User: How does a nanobody grip a site made of strands and loops, where aromatic rings lie among charged side chains? It has to cover the rings without stranding the charges away from water. The target is a PknH-like extracellular domain-containing protein from Micromonospora, possibly just one domain of it.

Target sequence: MRTKTGHEANLRVEASTPATAEEAASLYRGTRQATGMASAGPVAGVGEEAEAFTKQSTPGFKYAEYMVHSRTGNLVVKVWLAVGGDSFTPTETLAARAVAILSATRSAVPVA

Starting nanobody: QVQLQESGGGLVQSGGSLRLSCAASRNILSFLYMGWYRQAPGNQRELVASINPGGRTAYVDSVKGRFTISRDIAENTVYLQMNSLNPEDTAVYYCKGTEPRRFGLEDYWGKGTQVTVSS

Structure prediction before any mutation:
Amino acid sequence: MRTKTGHEANLRVEASTPATAEEAASLYRGTRQATGMASAGPVAGVGEEAEAFTKQSTPGFKYAEYMVHSRTGNLVVKVWLAVGGDSFTPTETLAARAVAILSATRSAVPVA
Amino acid sequence: QVQLQESGGGLVQSGGSLRLSCAASRNILSFLYMGWYRQAPGNQRELVASINPGGRTAYVDSVKGRFTISRDIAENTVYLQMNSLNPEDTAVYYCKGTEPRRFGLEDYWGKGTQVTVSS
């Protein structure tokens, strides 16, 4: 995937509806435990619980990653965005885009 | 699943040249980037050169003008041409591939190939 400015961008989105709220909470905690990224704290307004993570790396290019996930009842939504280029994309920019995608995804998931 | 195999290392005199190869078990364009790293005894593994799917390259300052990263997409192989070698280039050289997997970046490393530059 390529941006209009020539930056390399990658997006992953997942929405899950386990049978129970307990299973959803377990999935949410599992994401927190499995990430190799640094906590960026809670995110308001996108679920009963939501939090974000960030990571920067320089494999000859400057990659900035942002992940946000949320749980509401039995719905878990996870968005991961990474952008690489000659400079680090600011965390605020990644956050705004990732949270917007997460919100749209929550709204699009059919309810049982 | 992903296998990276380096070759081309060896012993060479100062001022000499070597060409390292890294054969990948899958299409090298599927990686977000591929690169060469090196580790000398007592040091941390450090980036030497990298290449992205679009063909853009990057080098650490100490090798610019002497080393060239390239690839053969049809052969799923990445190369490192090393010219004007000096003893400070002595290290184990590793091939790395990084791809987006699920919700993160995953690194795959080769086993490494020894490069020894004698004075």

Model: Shape and charge both need weighing for each replacement. All structures and binding outcomes here are computed, and none has been checked by experiment. Numbering runs sequentially along each chain, without an antibody scheme. Each mutant is compared with the working design, the best so far. Initially that is the starting nanobody, which has no reliable placement on the target.

User: What does R56K do in CDR2?

Model: Predicted binding is about the same, so Arg56 stays. The mutant does have a defined pose, with Lys56 lying against target Phe61 and forming a salt bridge to target Asp86. The replacement preserves the positive charge, which may be why it matters little.

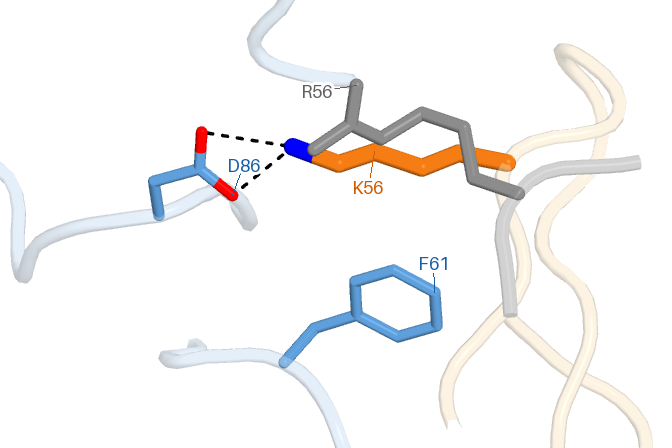
R56K beside target Phe61 and Asp86, with the old side chain gray, the new one orange and target residues blue. Throughout, dashed lines are the polar contacts of just the one model drawn; some don't hold up in repeat predictions, and the text doesn't count them.

User: And N52L, in the same loop?

Model: This mutant is predicted to bind more weakly. A polar amide gives way to a hydrocarbon of similar size, but neither version is placed reliably, so contacts cannot explain the loss.

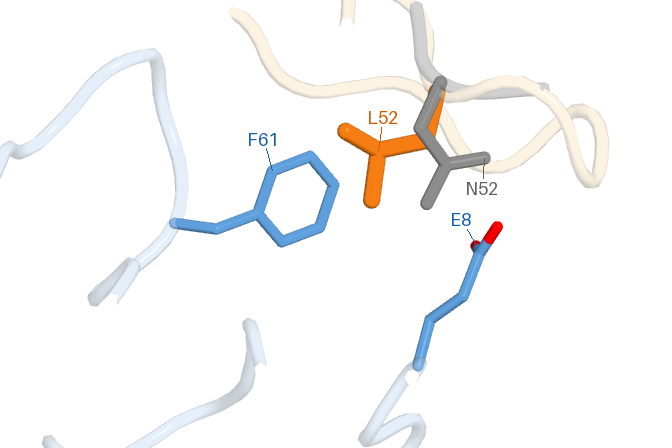
N52L near target Glu8 and Phe61, with the old binder overlaid on the new pose.

User: What about L32H in CDR1?

Model: Weaker binding is predicted. Histidine puts a polar ring where leucine offers a branched, greasy surface, though the pose is uncertain both before and after.

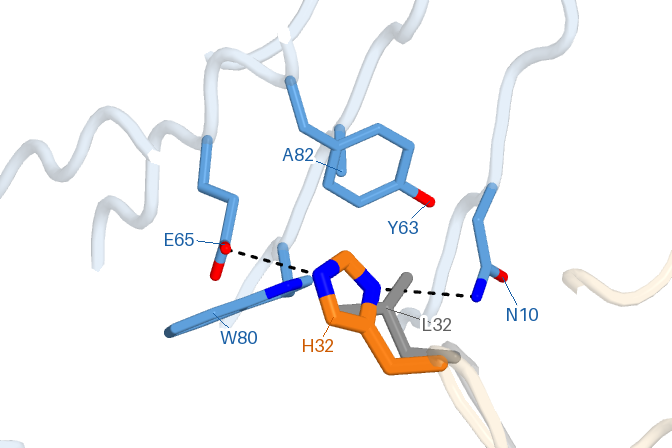
L32H near target Asn10, Tyr63 and Trp80, with the old binder overlaid on the new pose.

User: Suppose S50Y in CDR2 comes with P100M in CDR3?

Model: The pair is predicted to bind more weakly. One replacement adds a large ring and the other frees a constrained backbone. With no dependable pose and two changes at once, neither can be singled out.

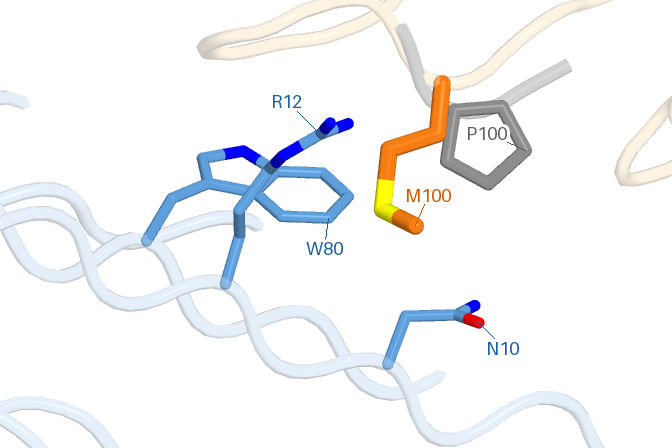
P100M near target Asn10, Arg12 and Trp80.

User: How does L32R fare?

Model: It is expected to bind more weakly, so Leu32 remains. Arginine's charge is costly to bury without a partner, but the pose is too uncertain to show whether that happens here.

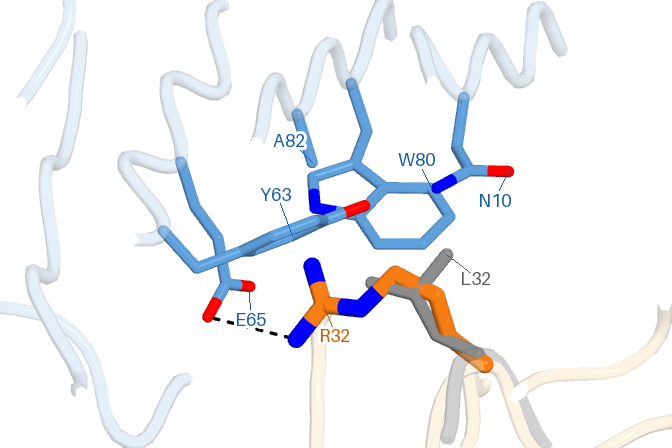
L32R near target Tyr63, Glu65 and Trp80, with the old binder overlaid on the new pose.

User: What happens with R102G in CDR3?

Model: The mutant is predicted to bind more tightly and becomes the working design. It has a credible pose, in which Gly102 just grazes target Arg12 and Trp80. Since glycine offers so little contact, the gain may come from removing bulk and a positive charge near target Arg12, or from letting the loop bend differently.

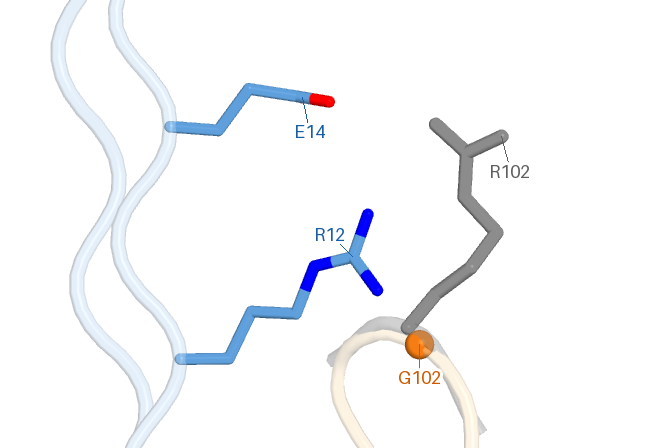
R102G near target Arg12 and Glu14.

User: From there, what about L32F with S50Y?

Model: Predicted binding is far weaker. In the working design, Leu32 rests against target Tyr63 and makes a backbone hydrogen bond to it, while Ser50 hydrogen-bonds to the backbone of target Pro59. With both larger rings, the reliable pose is lost, perhaps through crowding at either position.

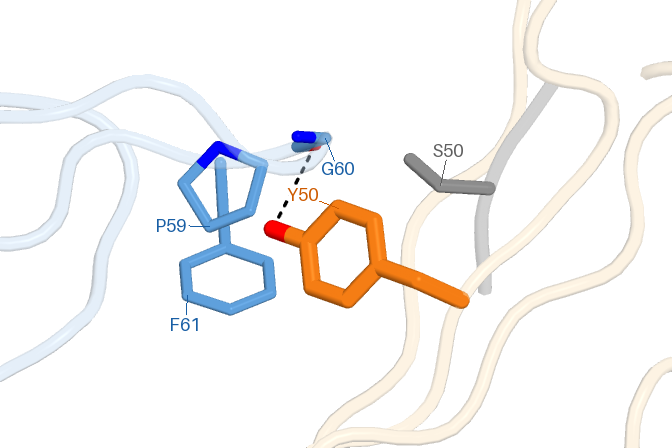
S50Y near target Pro59, Gly60 and Phe61.

User: And L32Y with Y33M, both in CDR1?

Model: Predicted binding hardly moves, and neither is kept. Tyr32 has no steady contact, giving up leucine's hold on target Tyr63. Met33 lies against target Phe61 and Tyr63, whereas Tyr33 meets Pro59 and Tyr63, and binder Leu105 also gains contact with Tyr63. The losses and gains may cancel.

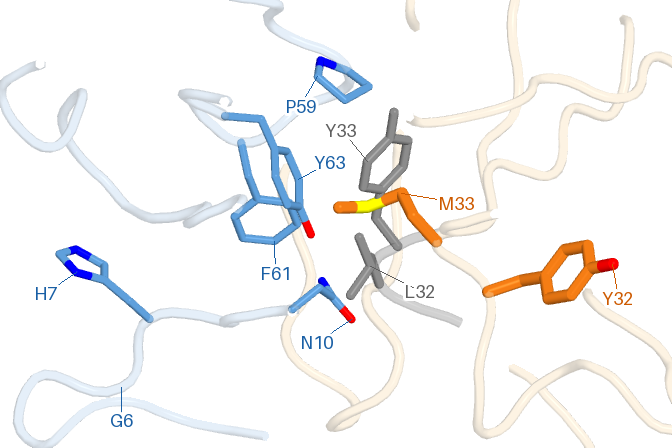
L32Y and Y33M near target Asn10, Pro59, Phe61 and Tyr63.

User: What does L105E do in CDR3?

Model: It is predicted to bind more weakly. Leu105 sits against target Glu65 and Trp80, and the mutant cannot be placed with confidence. Glutamate would plausibly repel Glu65 while covering the tryptophan less well.

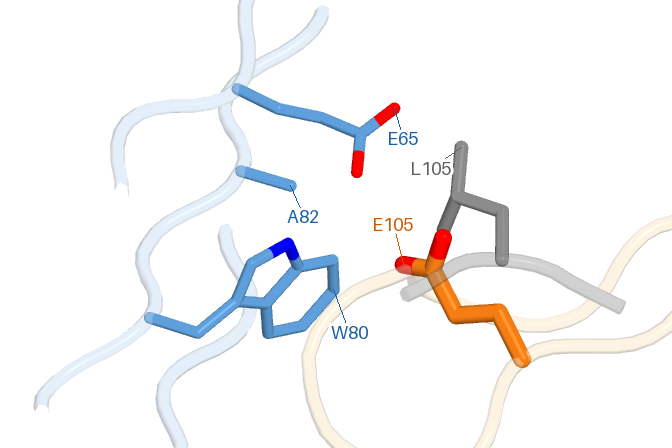
L105E overlaid on the earlier pose, near target Glu65, Trp80 and Ala82.

User: How about P100Q?

Model: Expected binding is essentially unchanged, so Pro100 stays. Proline contacts target Asn10 and Trp80, while glutamine keeps only Trp80, suggesting that this position can spare the Asn10 contact.

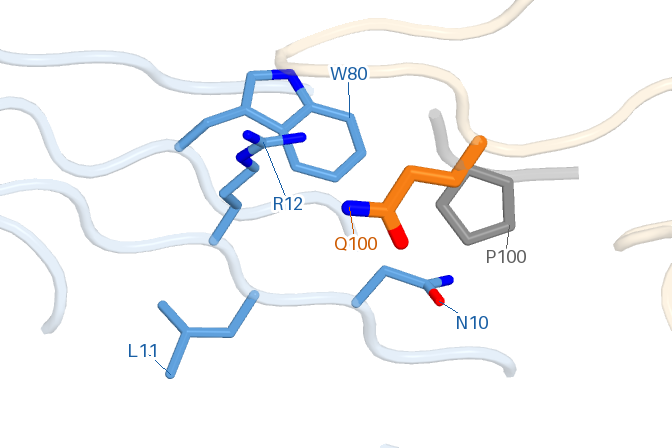
P100Q near target Asn10, Arg12 and Trp80.

User: And L32Y together with P100R?

Model: This mutant is predicted to bind more weakly. The pose that sets Leu32 against target Tyr63, and Pro100 against target Asn10 and Trp80, becomes uncertain. Arginine might be repelled by nearby target Arg12, but its effect cannot be separated from the tyrosine's.

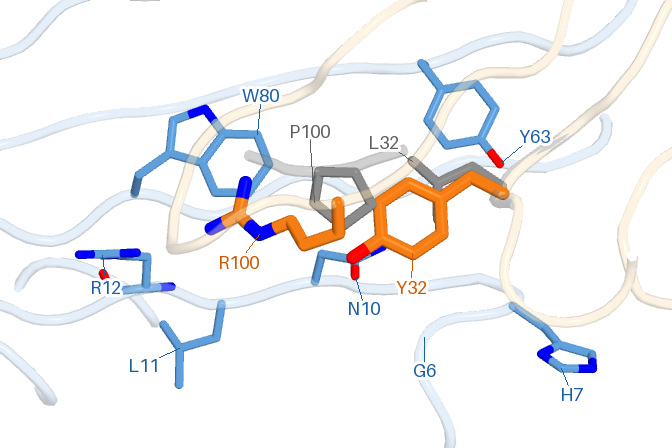
L32Y and P100R overlaid on the earlier pose, near target Asn10, Arg12, Tyr63 and Trp80.

User: What does L32F do alone?

Model: It is predicted to bind far more weakly, even without S50Y. Leucine's packing and backbone hydrogen bond with target Tyr63 give way to an unreliable pose. Both side chains are hydrophobic, so shape probably matters: a flat ring may not fit where branched leucine does.

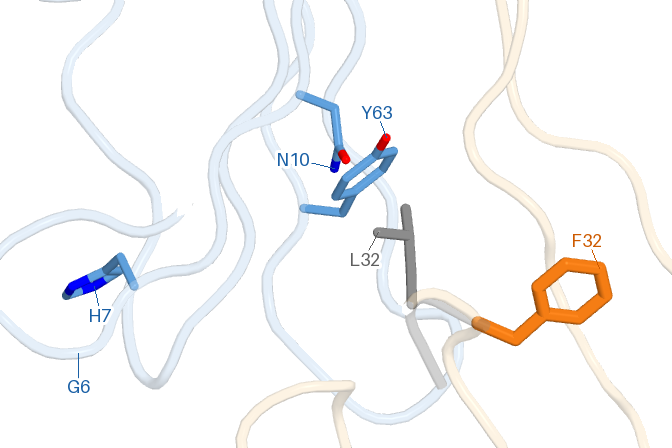
L32F near target Gly6, His7, Asn10 and Tyr63.

User: What about G104L in CDR3?

Model: Modelled binding weakens. Gly104 only brushes target Glu65 and Trp80, and with leucine the placement is unclear. There may be no room for a side chain, or the loop may need glycine's backbone freedom.

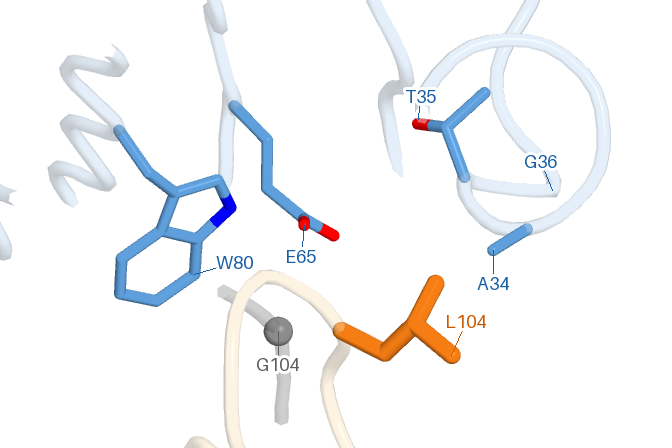
G104L near target Thr35, Glu65 and Trp80.

User: Suppose CDR2 takes both P53G and A58K?

Model: Tighter binding is predicted, and both join R102G in the working design. Pro53 has no steady contact, and Gly53 scarcely reaches target Glu8. Ala58 touches only target Gly60, while Lys58 adds Phe61 and a salt bridge to Asp86. Lysine seems well suited, with a hydrocarbon stem for the ring and a charged tip for the acid, though neither replacement is tested alone.

Elsewhere, binder Leu32, Ser50 and Leu105 gain contact with target Asn10, Phe61 and Tyr63, respectively. Leu32 loses its hydrogen bond to Tyr63, and binder Tyr33 and Ser50 let go of target Pro59.

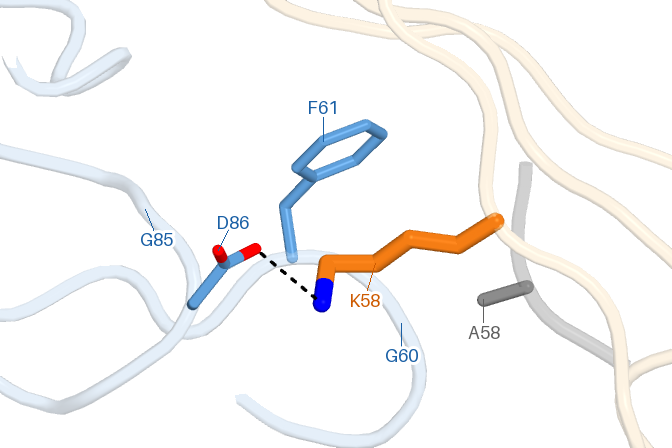
A58K near target Gly60, Phe61 and Asp86.

User: How does N52F fare?

Model: The mutant is predicted to bind much more weakly. Asn52 lies against target Phe61, and phenylalanine leaves no trustworthy pose. Leucine also loses here in the starting design, so this position seems to prefer a compact polar group.

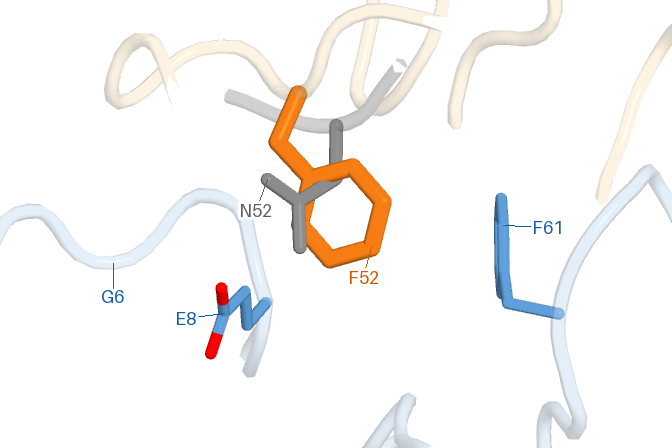
N52F near target Gly6, Glu8 and Phe61.

User: And Y33V?

Model: It is predicted to bind far more tightly and is carried into the working design. Tyr33 contacts target Phe61 and Tyr63, and the smaller valine keeps both while adding Pro59. Binder framework residue Leu47 shifts from target Pro59 to Gly60, and binder Ser50 now rests on Gly60 and hydrogen-bonds to its backbone. Trimming the ring may let this target loop settle more snugly against the nanobody.

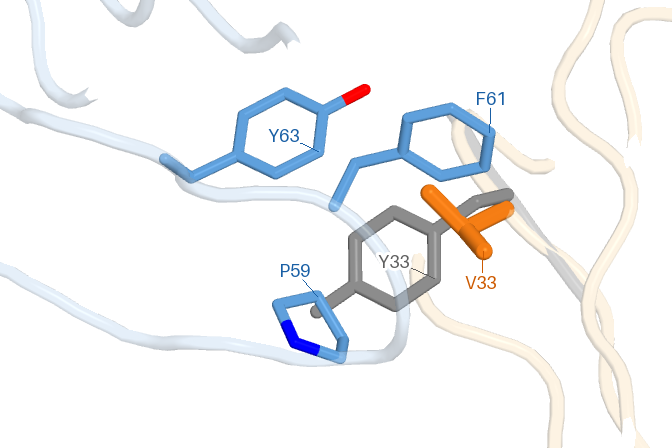
Y33V near target Pro59, Phe61 and Tyr63.

User: What does E99L do in CDR3?

Model: Predicted binding stays level, and Glu99 is retained. Neither side chain makes steady contact with the target, which may explain why removing the charge has little effect.

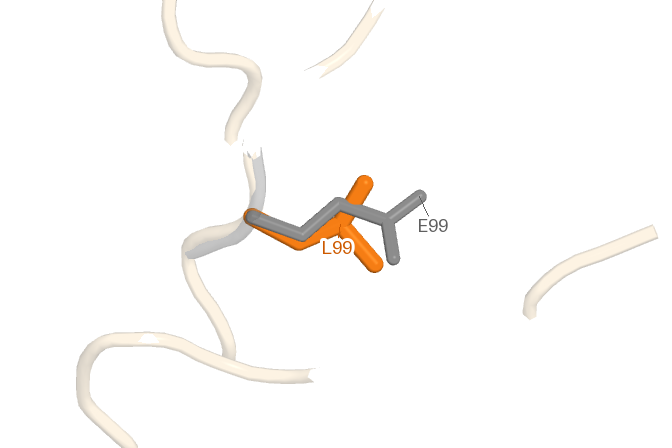
E99L, with no target residue close enough to draw.

User: What about L105N?

Model: Far weaker binding is predicted. Leu105 spans target Tyr63, Glu65 and Trp80. Asparagine keeps Trp80 and hydrogen-bonds to Glu65 but loses Tyr63. Binder Ser50 also loses its packing and hydrogen bond with target Gly60, and binder Thr98 parts from target Pro59. The new hydrogen bond apparently cannot make up for leucine's nonpolar cover, a reading that fits L105E too.

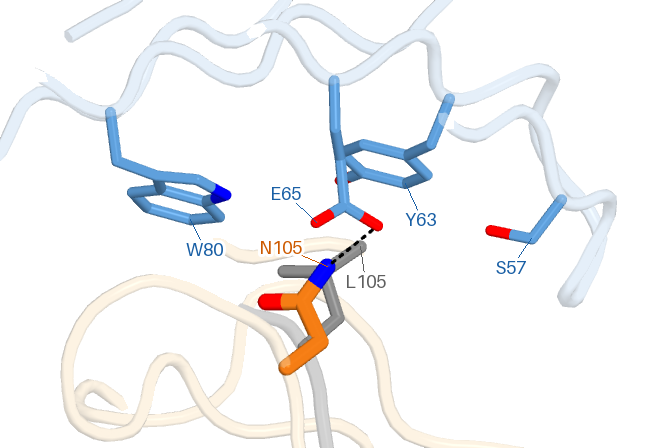
L105N near target Ser57, Tyr63, Glu65 and Trp80.

User: And G53L in CDR2?

Model: No real change in binding is predicted, so Gly53 stays. Both residues merely skim target Glu8, suggesting a peripheral position with room to spare.

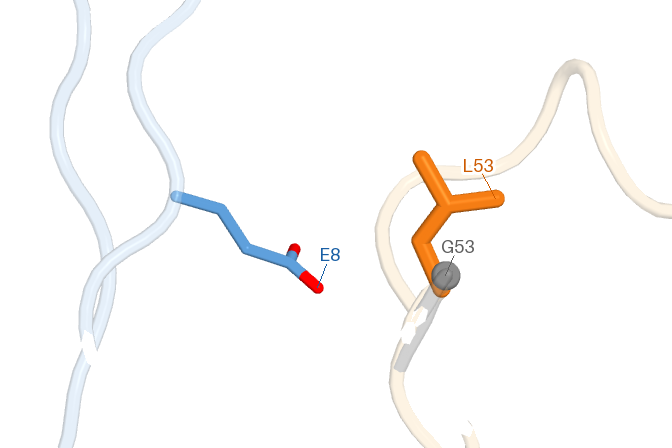
G53L near target Glu8.

User: Which design comes out best overall?

Model: The one carrying Y33V, P53G, A58K and R102G. It is predicted to bind far more tightly than the start, with a confidently modelled interface.

Final sequence: QVQLQESGGGLVQSGGSLRLSCAASRNILSFLVMGWYRQAPGNQRELVASINGGGRTKYVDSVKGRFTISRDIAENTVYLQMNSLNPEDTAVYYCKGTEPRGFGLEDYWGKGTQVTVSS

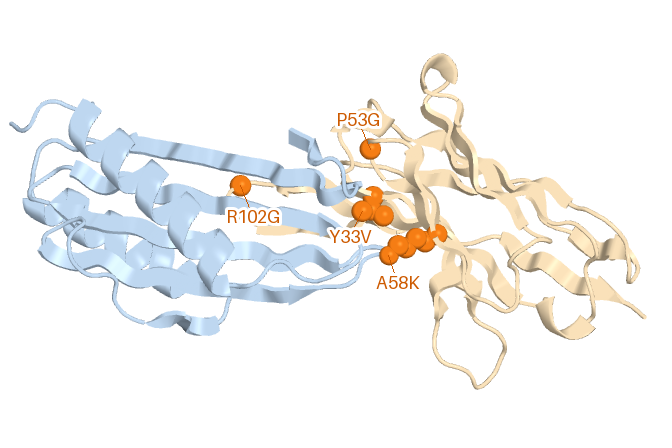
The final complex, with the target pale blue, the binder pale orange and side chains that differ from the start as orange spheres.

User: What does this target want from a binder?

Model: The predictions favor well-fitted nonpolar side chains over its aromatic rings. Binder Leu32, Val33 and Leu105 share target Tyr63, with Val33 also covering Pro59 and Phe61. Binder Pro100, Phe103 and Leu105 gather on target Trp80. Phe103 also reaches target Arg12, Glu14, Met67 and Lys78, although no mutant tests it.

Around these, the predictions favor positive side chains at binder positions 56 and 58, which lie against target Phe61 and pair with Asp86. Small residues complete the fit: binder Ser50 hydrogen-bonds to the backbone of target Gly60, binder Asn52 meets target Glu8 and Phe61, and the backbone of binder Gly54 hydrogen-bonds to Glu8. Glycine is preferred to arginine at binder position 102 and to leucine at 104.

On the binder, they disfavor phenylalanine, histidine or arginine at 32, large hydrophobic groups at 52, and acidic or polar replacements at 105. Added bulk is often penalized, so the size and shape of a side chain deserve as much attention as its chemistry.